Client: The target is an outer membrane autotransporter from an unclassified Brucella, possibly just one domain of it, and the binder is a 79-residue minibinder.

Target sequence: MTLGAGTATITTDGGKTAQFSNKLTGSGTLAVSGSGTLILSAANDYSGNTTIANGSTLQLGDGSTDGSLAGNVANAGTLTFHNQNGTTFAGEISGAGSLVQNGTGALTLSGDSQSFAGTTTVSGSSLLVSGKLGAR

Starting binder: MVQTVILMPKKKLEMHVPPSHLKIFITSKGAVVYILNGKKYEPEPDKNDKIFIELDLKKPSVLIIYPKKYAAEVIIEQN

In silico complex, binder last:
Amino acid sequence: MTLGAGTATITTDGGKTAQFSNKLTGSGTLAVSGSGTLILSAANDYSGNTTIANGSTLQLGDGSTDGSLAGNVANAGTLTFHNQNGTTFAGEISGAGSLVQNGTGALTLSGDSQSFAGTTTVSGSSLLVSGKLGAR
Amino acid sequence: MVQTVILMPKKKLEMHVPPSHLKIFITSKGAVVYILNGKKYEPEPDKNDKIFIELDLKKPSVLIIYPKKYAAEVIIEQN
């Protein structure tokens, strides 16, 4: 699916889970909203940023099929890495939400996430911070 | 810089740290392992469930932290 210029909003209602297994491409920005969970389980390469609204959850991977993003993430909700295999996120994570690594694959954060003011929870495998993470 | 990381039992945080001064404040009910450049330490918390670690790193270093039996809240101040 191609994200054209501008912002595409995906709203997932509370108690619901939506999953996109197809690659998201293009130049657009993705906005994740609603109080449910959006799962992205592909190697997404859209160049715009991703925003996660307060109360919303974006999950990368579904435990079997990995998910990834190329751009930056402004996280006011929950960003979860739930990948089977080891993955690297090279973008910037900002905002004051929750960052969760609960996948069986190790997660590497190689980007500069100094502006992230939230908490990070590691309940799967491991987290390697080879870039920067947190805080003001 | 300040980072807050919650580690479930036996789950590890690995950091590649430039030369810097670290203050690490850990809250846990049990021992928390840290490995600094391959050397292992296993401090026990005090009566208030606290561990304090202060490191003056003169070279780029590898720091691994994981709790054993109980989860840990790890606050890292880096200057």
């Amino acid at each position: 699916m191609t994200l054209g210029a501008g912002t595409a909003t995906i709203t997932t209602d509370g108690g619901k889970t939506a999953q996109f297994s197809n690659k998201l491409t293009g130049s657009g920005t993705l906005a994740v909203s609603g109080s449910g969970t959006l799962i992205l389980s592909a190697a997404n390469d859209y160049s715009g940023n991703t925003t996660i609204a307060n109360g919303s959850t974006l999950q990368l991977g579904d435990g079997s099929t990995d998910g990834s993003l190329a751009g930056n993430v402004a996280n006011a909700g929950t960003l979860t890495f739930h990948n089977q295999n080891g993955t690297t996120f090279a973008g910037e994570i900002s905002g004051a939400g929750s960052l969760v690594q609960n996948g069986t694959g190790a997660l590497t954060l190689s980007g500069d996430s100094q502006s992230f003011a939230g908490t990070t929870t590691v309940s799967g495998s491991s987290l390697l911070v080879s870039g920067k993470l947190g805080a003001r | 810089m300040v980072q807050t990381v919650i580690l479930m039992p036996k789950k590890k945080l690995e950091m590649h740290v430039p030369p810097s001064h670290l203050k690490i404040f850990i809250t846990s009910k049990g021992a928390v392992v840290y490995i600094l450049n391959g050397k292992k330490y296993e401090p026990e918390p005090d009566k208030n469930d606290k561990i304090f670690i202060e490191l003056d790193l003169k070279k780029p270093s590898v720091l691994i932290i994981y709790p054993k039996k109980y989860a840990a809240e790890v606050i890292i101040e880096q200057n």

What does the site look like?

Consultant: It lies near the C-terminus of the target sequence, where strand residues T120 to V122 and S126 to V129 are joined by a short loop, S123 to S125. Loop residues Q114, S130 and K132 to A135 lie around them. The binder's first two strands pair with this region through backbone hydrogen bonds. All the structures, and every verdict on whether binding rises, falls or holds, come from computation rather than measurement. Each mutant is compared with the template, meaning the best design so far.

Client: What about K11→Y? The binder's K11 sits in the loop between its strands, against target V122, S123 and G124.

Consultant: The mutant is level with the template in silico and is not kept. Tyrosine preserves those contacts and also reaches target S125. Its ring can probably cover this loop much as lysine's long hydrocarbon stem does.

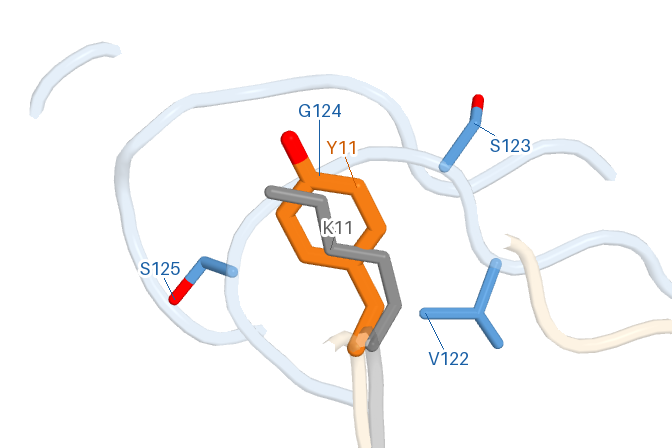
K11→Y near target V122, S123, G124 and S125, with the old side chain gray, the new one orange and target residues blue. These views use one predicted model apiece and draw its polar contacts as dashes; the text counts only contacts that most of the models share.

Client: And M15→I, in the binder's second strand? The methionine only grazes target V129.

Consultant: Predicted binding is about the same, so methionine stays. Isoleucine also just brushes V129, while binder Q3 loses contact with target L133. So marginal a position may not distinguish between these hydrophobic side chains.

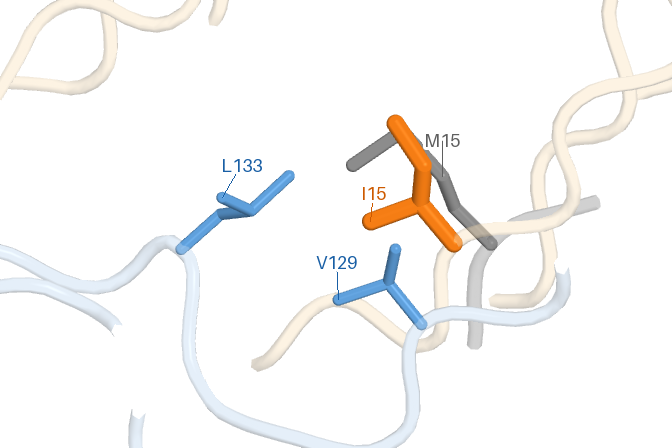
M15→I with target V129 and L133.

Client: The binder's loop residue M8 makes a backbone hydrogen bond with target V122 and rests against S123. What does M8→D do?

Consultant: It underperforms in silico and is dropped. Aspartate retains both interactions, so the contacts alone don't explain it. A short, charged group may be costly to shield from water where a large nonpolar one fits comfortably.

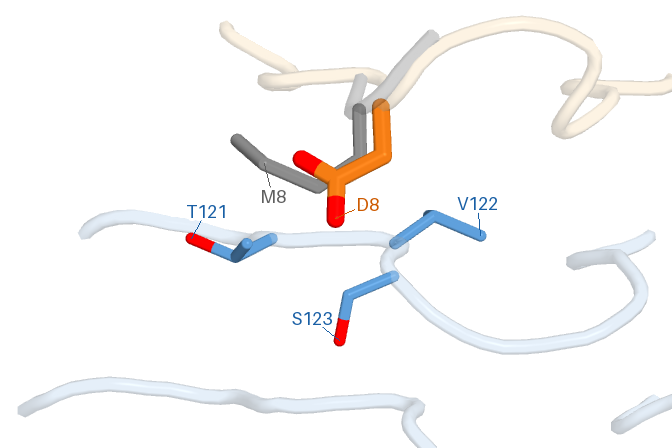
M8→D with target T121, V122 and S123.

Client: In the binder's second strand, H16 lies against target L128 and bonds to V129 through the backbone. How does H16→L fare?

Consultant: This mutant outperforms the template in silico and takes its place. Leucine keeps the V129 bond and touches target S130 instead of L128, while binder Q3 loses its L133 contact. A nonpolar side chain may suit these partly hydrophobic surroundings better than histidine, though the contacts give no clear reason.

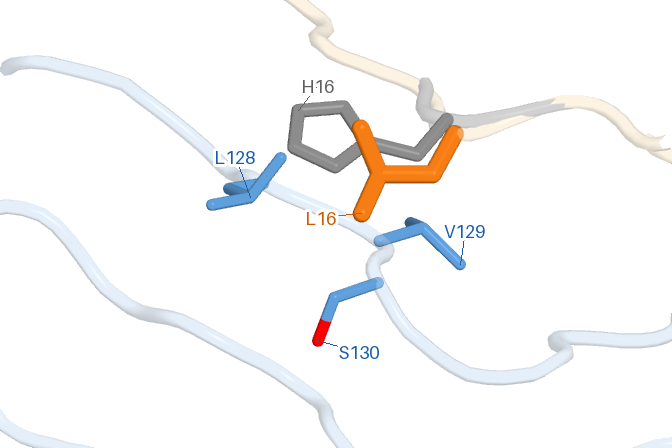
H16→L with target L128, V129 and S130.

Client: With L16 in place, what about K10→G? That binder loop lysine has no persistent contact with the target.

Consultant: The prediction hardly moves, and lysine is retained. Glycine makes no lasting contact either, which suggests that this side chain contributes little to the interface.

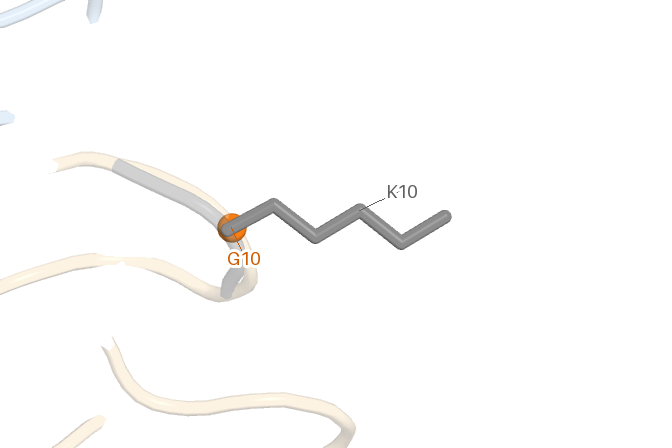
K10→G, with no target residue near enough to be drawn.

Client: L7, in the binder's first strand, leans on target V122. What happens with L7→P?

Consultant: It underperforms badly in silico and is discarded, with no reliable bound arrangement predicted. Proline lacks a backbone NH and distorts strands, so it probably upsets the neighboring hydrogen bonds to the target, besides removing leucine's fit against V122.

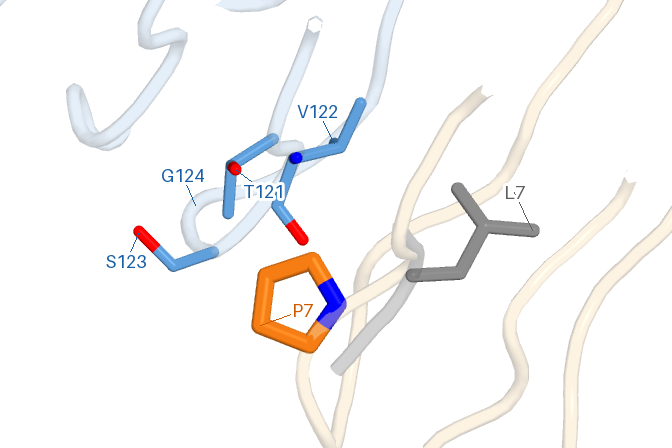
L7→P overlaid on the template's pose, with target T121, V122, S123 and G124.

Client: In the same strand, binder V5 touches target T120. How about V5→N?

Consultant: The mutant falls far below the template in silico, and its placement on the target is uncertain, so valine stays. Valine is nonpolar and favors strands, whereas asparagine is polar and a poor strand former. Either difference could matter.

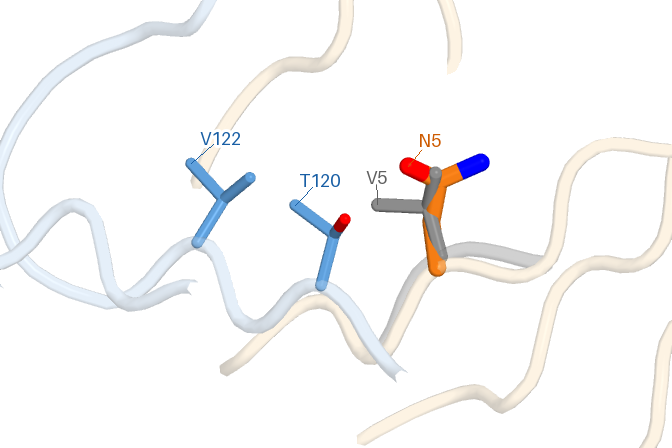
V5→N with target T120 and V122.

Client: Back at the binder leucine that meets target V122, what does L7→F give?

Consultant: A large drop in predicted binding, with no trustworthy pose, so it is rejected. Phenylalanine is hydrophobic and at home in strands, but its rigid ring may be too bulky here. Together with proline, it suggests that this position needs something close to leucine's size and shape.

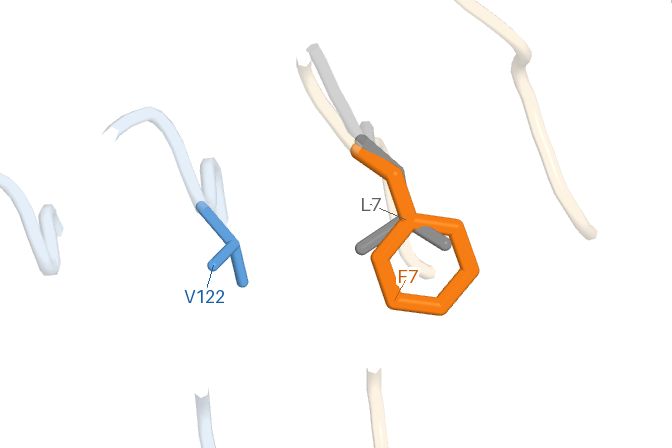
L7→F overlaid on the template's pose, with target V122.

Client: In the template, K12 of the binder's second strand contacts the target through a backbone hydrogen bond to L127. What of K12→E?

Consultant: In silico it underperforms, and lysine stays. The L127 bond survives and binder Q3 regains target L133, so the contacts don't account for the decline. Reversing the charge is one possible cause.

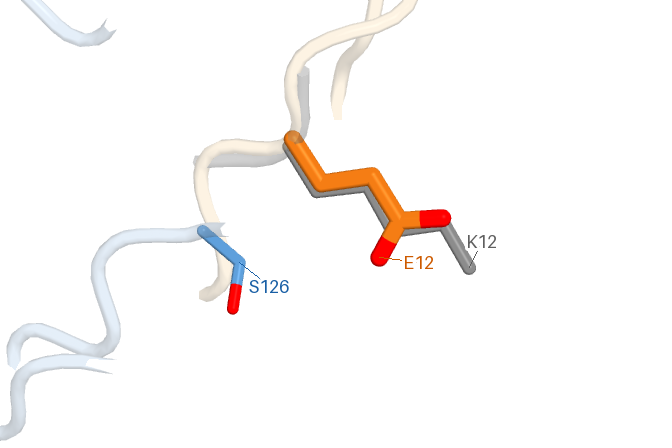
K12→E with target S126.

Client: And K12→S, a small neutral residue at that same bond to target L127?

Consultant: Serine also underperforms in silico and is set aside, although the backbone bond remains. An added negative charge therefore cannot explain both mutants. Lysine's length or positive charge may be useful, but no side-chain partner confirms it.

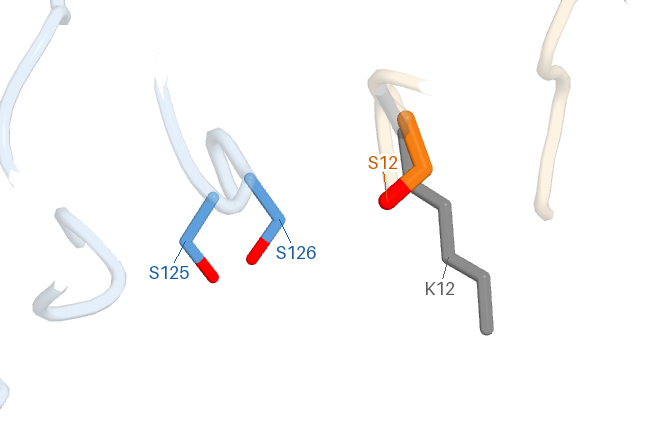
K12→S with target S125 and S126.

Client: I6, in the binder's first strand, has backbone hydrogen bonds to target T120 and V122 and sits against T121. What about I6→T?

Consultant: It outperforms in silico by a wide margin and becomes the template. Threonine keeps the same contacts, and binder Q3 touches target L133 again, though K12→E restores that too without benefit. Threonine shares isoleucine's strand-favoring branched shape but is smaller and more polar, which plausibly suits the neighboring target threonines. The contacts alone don't explain so large a gain.

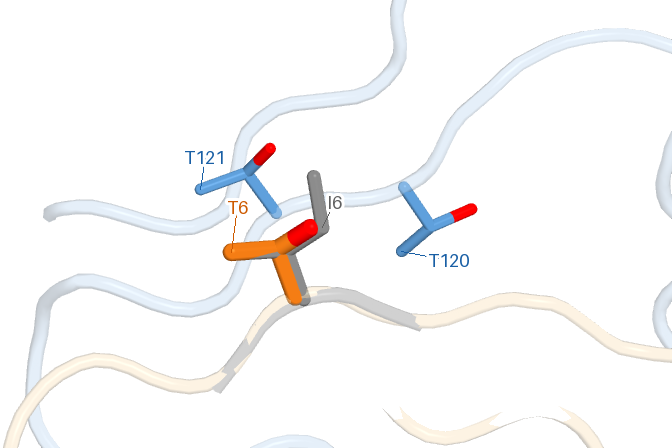
I6→T with target T120 and T121.

Client: The template now carries T6 and L16. Its E14 bonds to target L127 and V129 through the backbone and lies across L128. How does E14→N compare?

Consultant: The mutant underperforms in silico, so glutamate remains. Asparagine preserves all those contacts, leaving the cause unclear. It is shorter, uncharged and less suited to strands, so it may cover L128 less well or loosen the pairing.

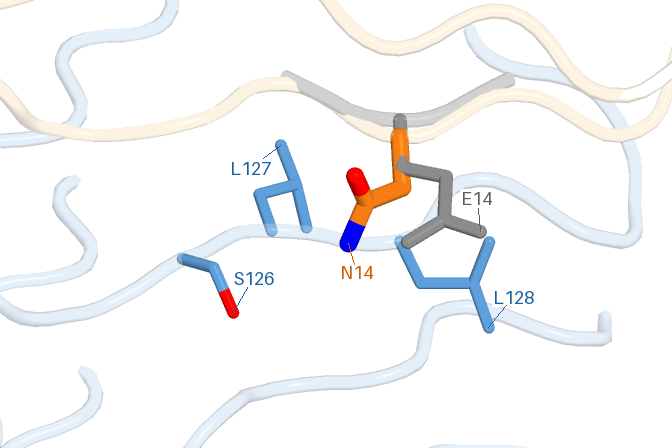
E14→N with target S126, L127 and L128.

Client: Binder K11 now lies along target V122, S123, G124 and S125. What does K11→Q do?

Consultant: It underperforms sharply in silico, no dependable complex emerges, and it is not kept. Lost charge is unlikely to be the whole story, since neutral tyrosine is tolerated in the starting design. Glutamine may offer too little nonpolar surface to cover the loop.

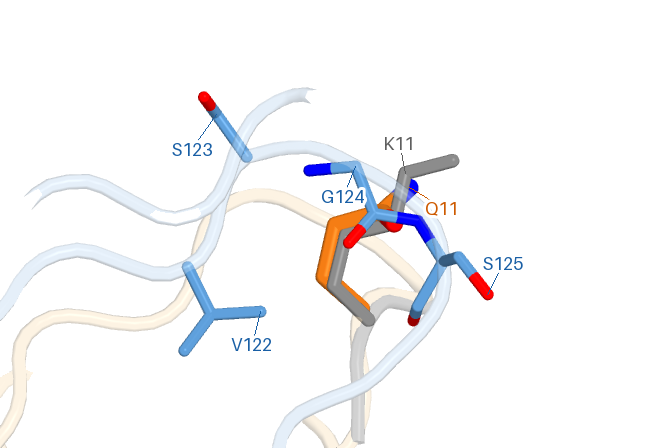
K11→Q with target V122, S123, G124 and S125.

Client: And K11→R, at the same stretch of target loop?

Consultant: Arginine underperforms in silico as well, though less severely, and lysine stays. It keeps the contacts and adds a hydrogen bond to the backbone of target S123, so an extra bond is no guarantee of improvement. Its broad polar tip may fit less well than lysine's slim chain or tyrosine's ring.

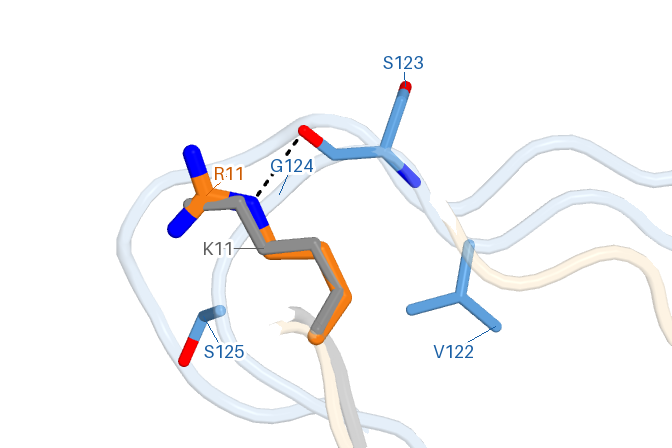
K11→R with target V122, S123, G124 and S125.

Client: Q3, in the binder's first strand, touches target L133. What comes of Q3→M?

Consultant: Here the mutant outperforms the template in silico and replaces it. Methionine holds on to L133 and also reaches target V129. A flexible nonpolar chain likely suits this hydrophobic patch better than glutamine's amide.

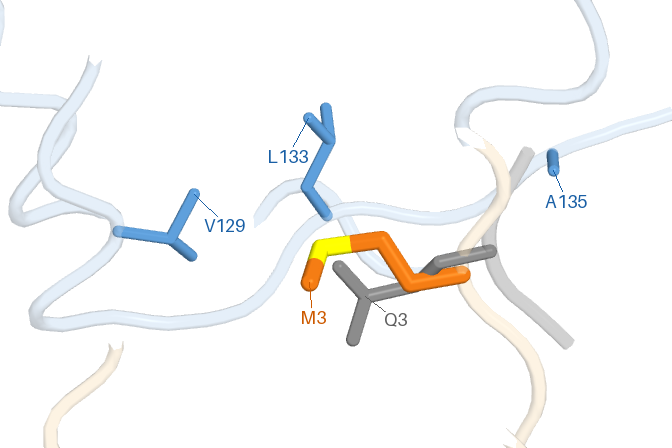
Q3→M with target V129, L133 and A135.

Client: With M3 included, what about L13→K? That leucine, in the binder's second strand, nestles against target L127.

Consultant: In silico it underperforms heavily and is discarded, and where it would bind is unclear. Lysine probably puts a charge into a hydrophobic contact, where it would give up water without gaining a partner.

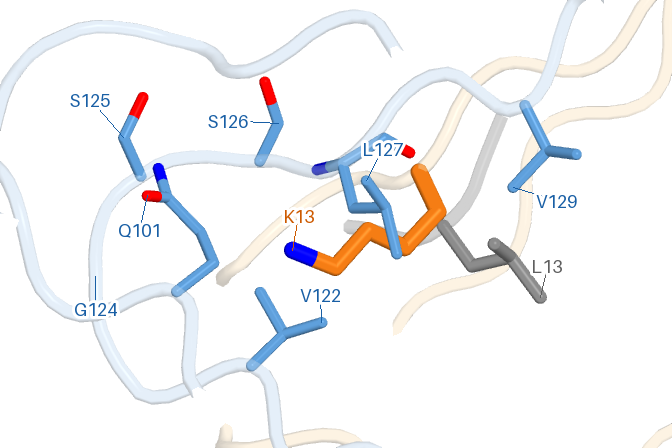
L13→K overlaid on the template's pose, with target Q101, V122, G124, S125, S126, L127 and V129.

Client: Binder M8 still has its backbone bond to target V122 and its contact with S123. How does M8→F do?

Consultant: It matches the template in silico, near enough, so methionine is retained. Phenylalanine keeps both interactions and adds target T121, while binder M1 loses its contact with target K132. Set beside aspartate, this suggests a preference for a sizable nonpolar residue, with some freedom of shape.

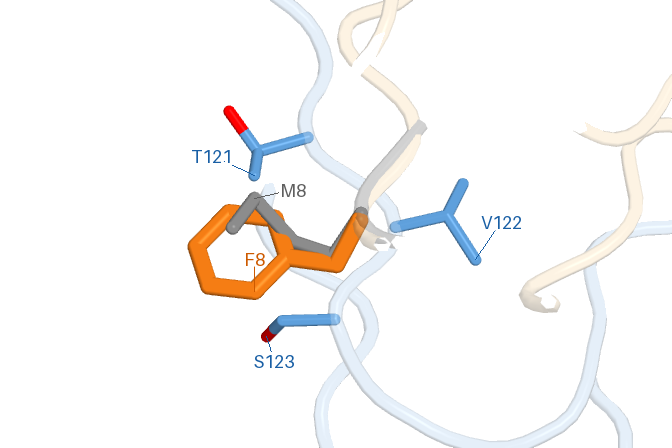
M8→F with target T121, V122 and S123.

Client: Which design comes out best overall?

Consultant: The one with Q3→M + I6→T + H16→L. It far outperforms the starting design in silico, and its interface is predicted with confidence. In this model, binder L16 touches both L128 and S130 of the target.

Final binder: MVMTVTLMPKKKLEMLVPPSHLKIFITSKGAVVYILNGKKYEPEPDKNDKIFIELDLKKPSVLIIYPKKYAAEVIIEQN

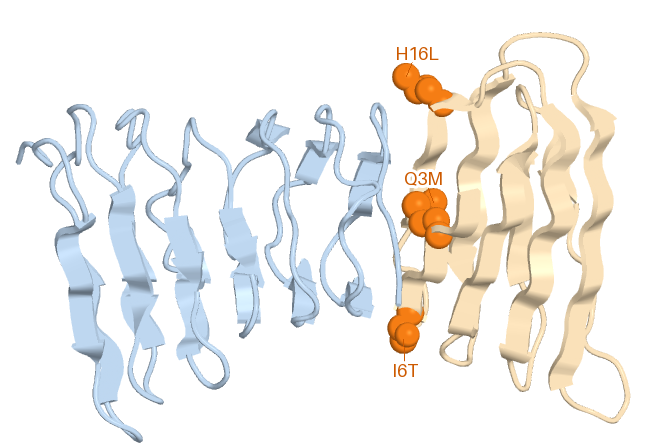
The whole final complex, with the target pale blue, the binder pale orange and the side chains that differ from the start as orange spheres.

Client: So what does this target want from a binder?

Consultant: The predictions favor paired strands as the foundation. Binder T6 and M8 make backbone hydrogen bonds along target T120 and V122, while K12, E14 and L16 do so along S125, L127 and V129.

They favor nonpolar side chains at binder M3 against target V129 and L133, V5 against T120, L7 against V122, L13 against L127, and L16 beside L128 and S130. Beside target T121, the smaller, polar T6 is strongly preferred to isoleucine. Binder position 8 takes methionine or phenylalanine, position 11 takes lysine or, on the starting design, tyrosine, and K12 and E14 are best left alone. Positions 10 and 15 are indifferent to the mutations tried.

The predictions argue most strongly against proline or phenylalanine at binder position 7, asparagine at 5, glutamine at 11 and lysine at 13. Aspartate at 8, arginine at 11, glutamate or serine at 12 and asparagine at 14 also lower predicted binding, even with the backbone pairing intact.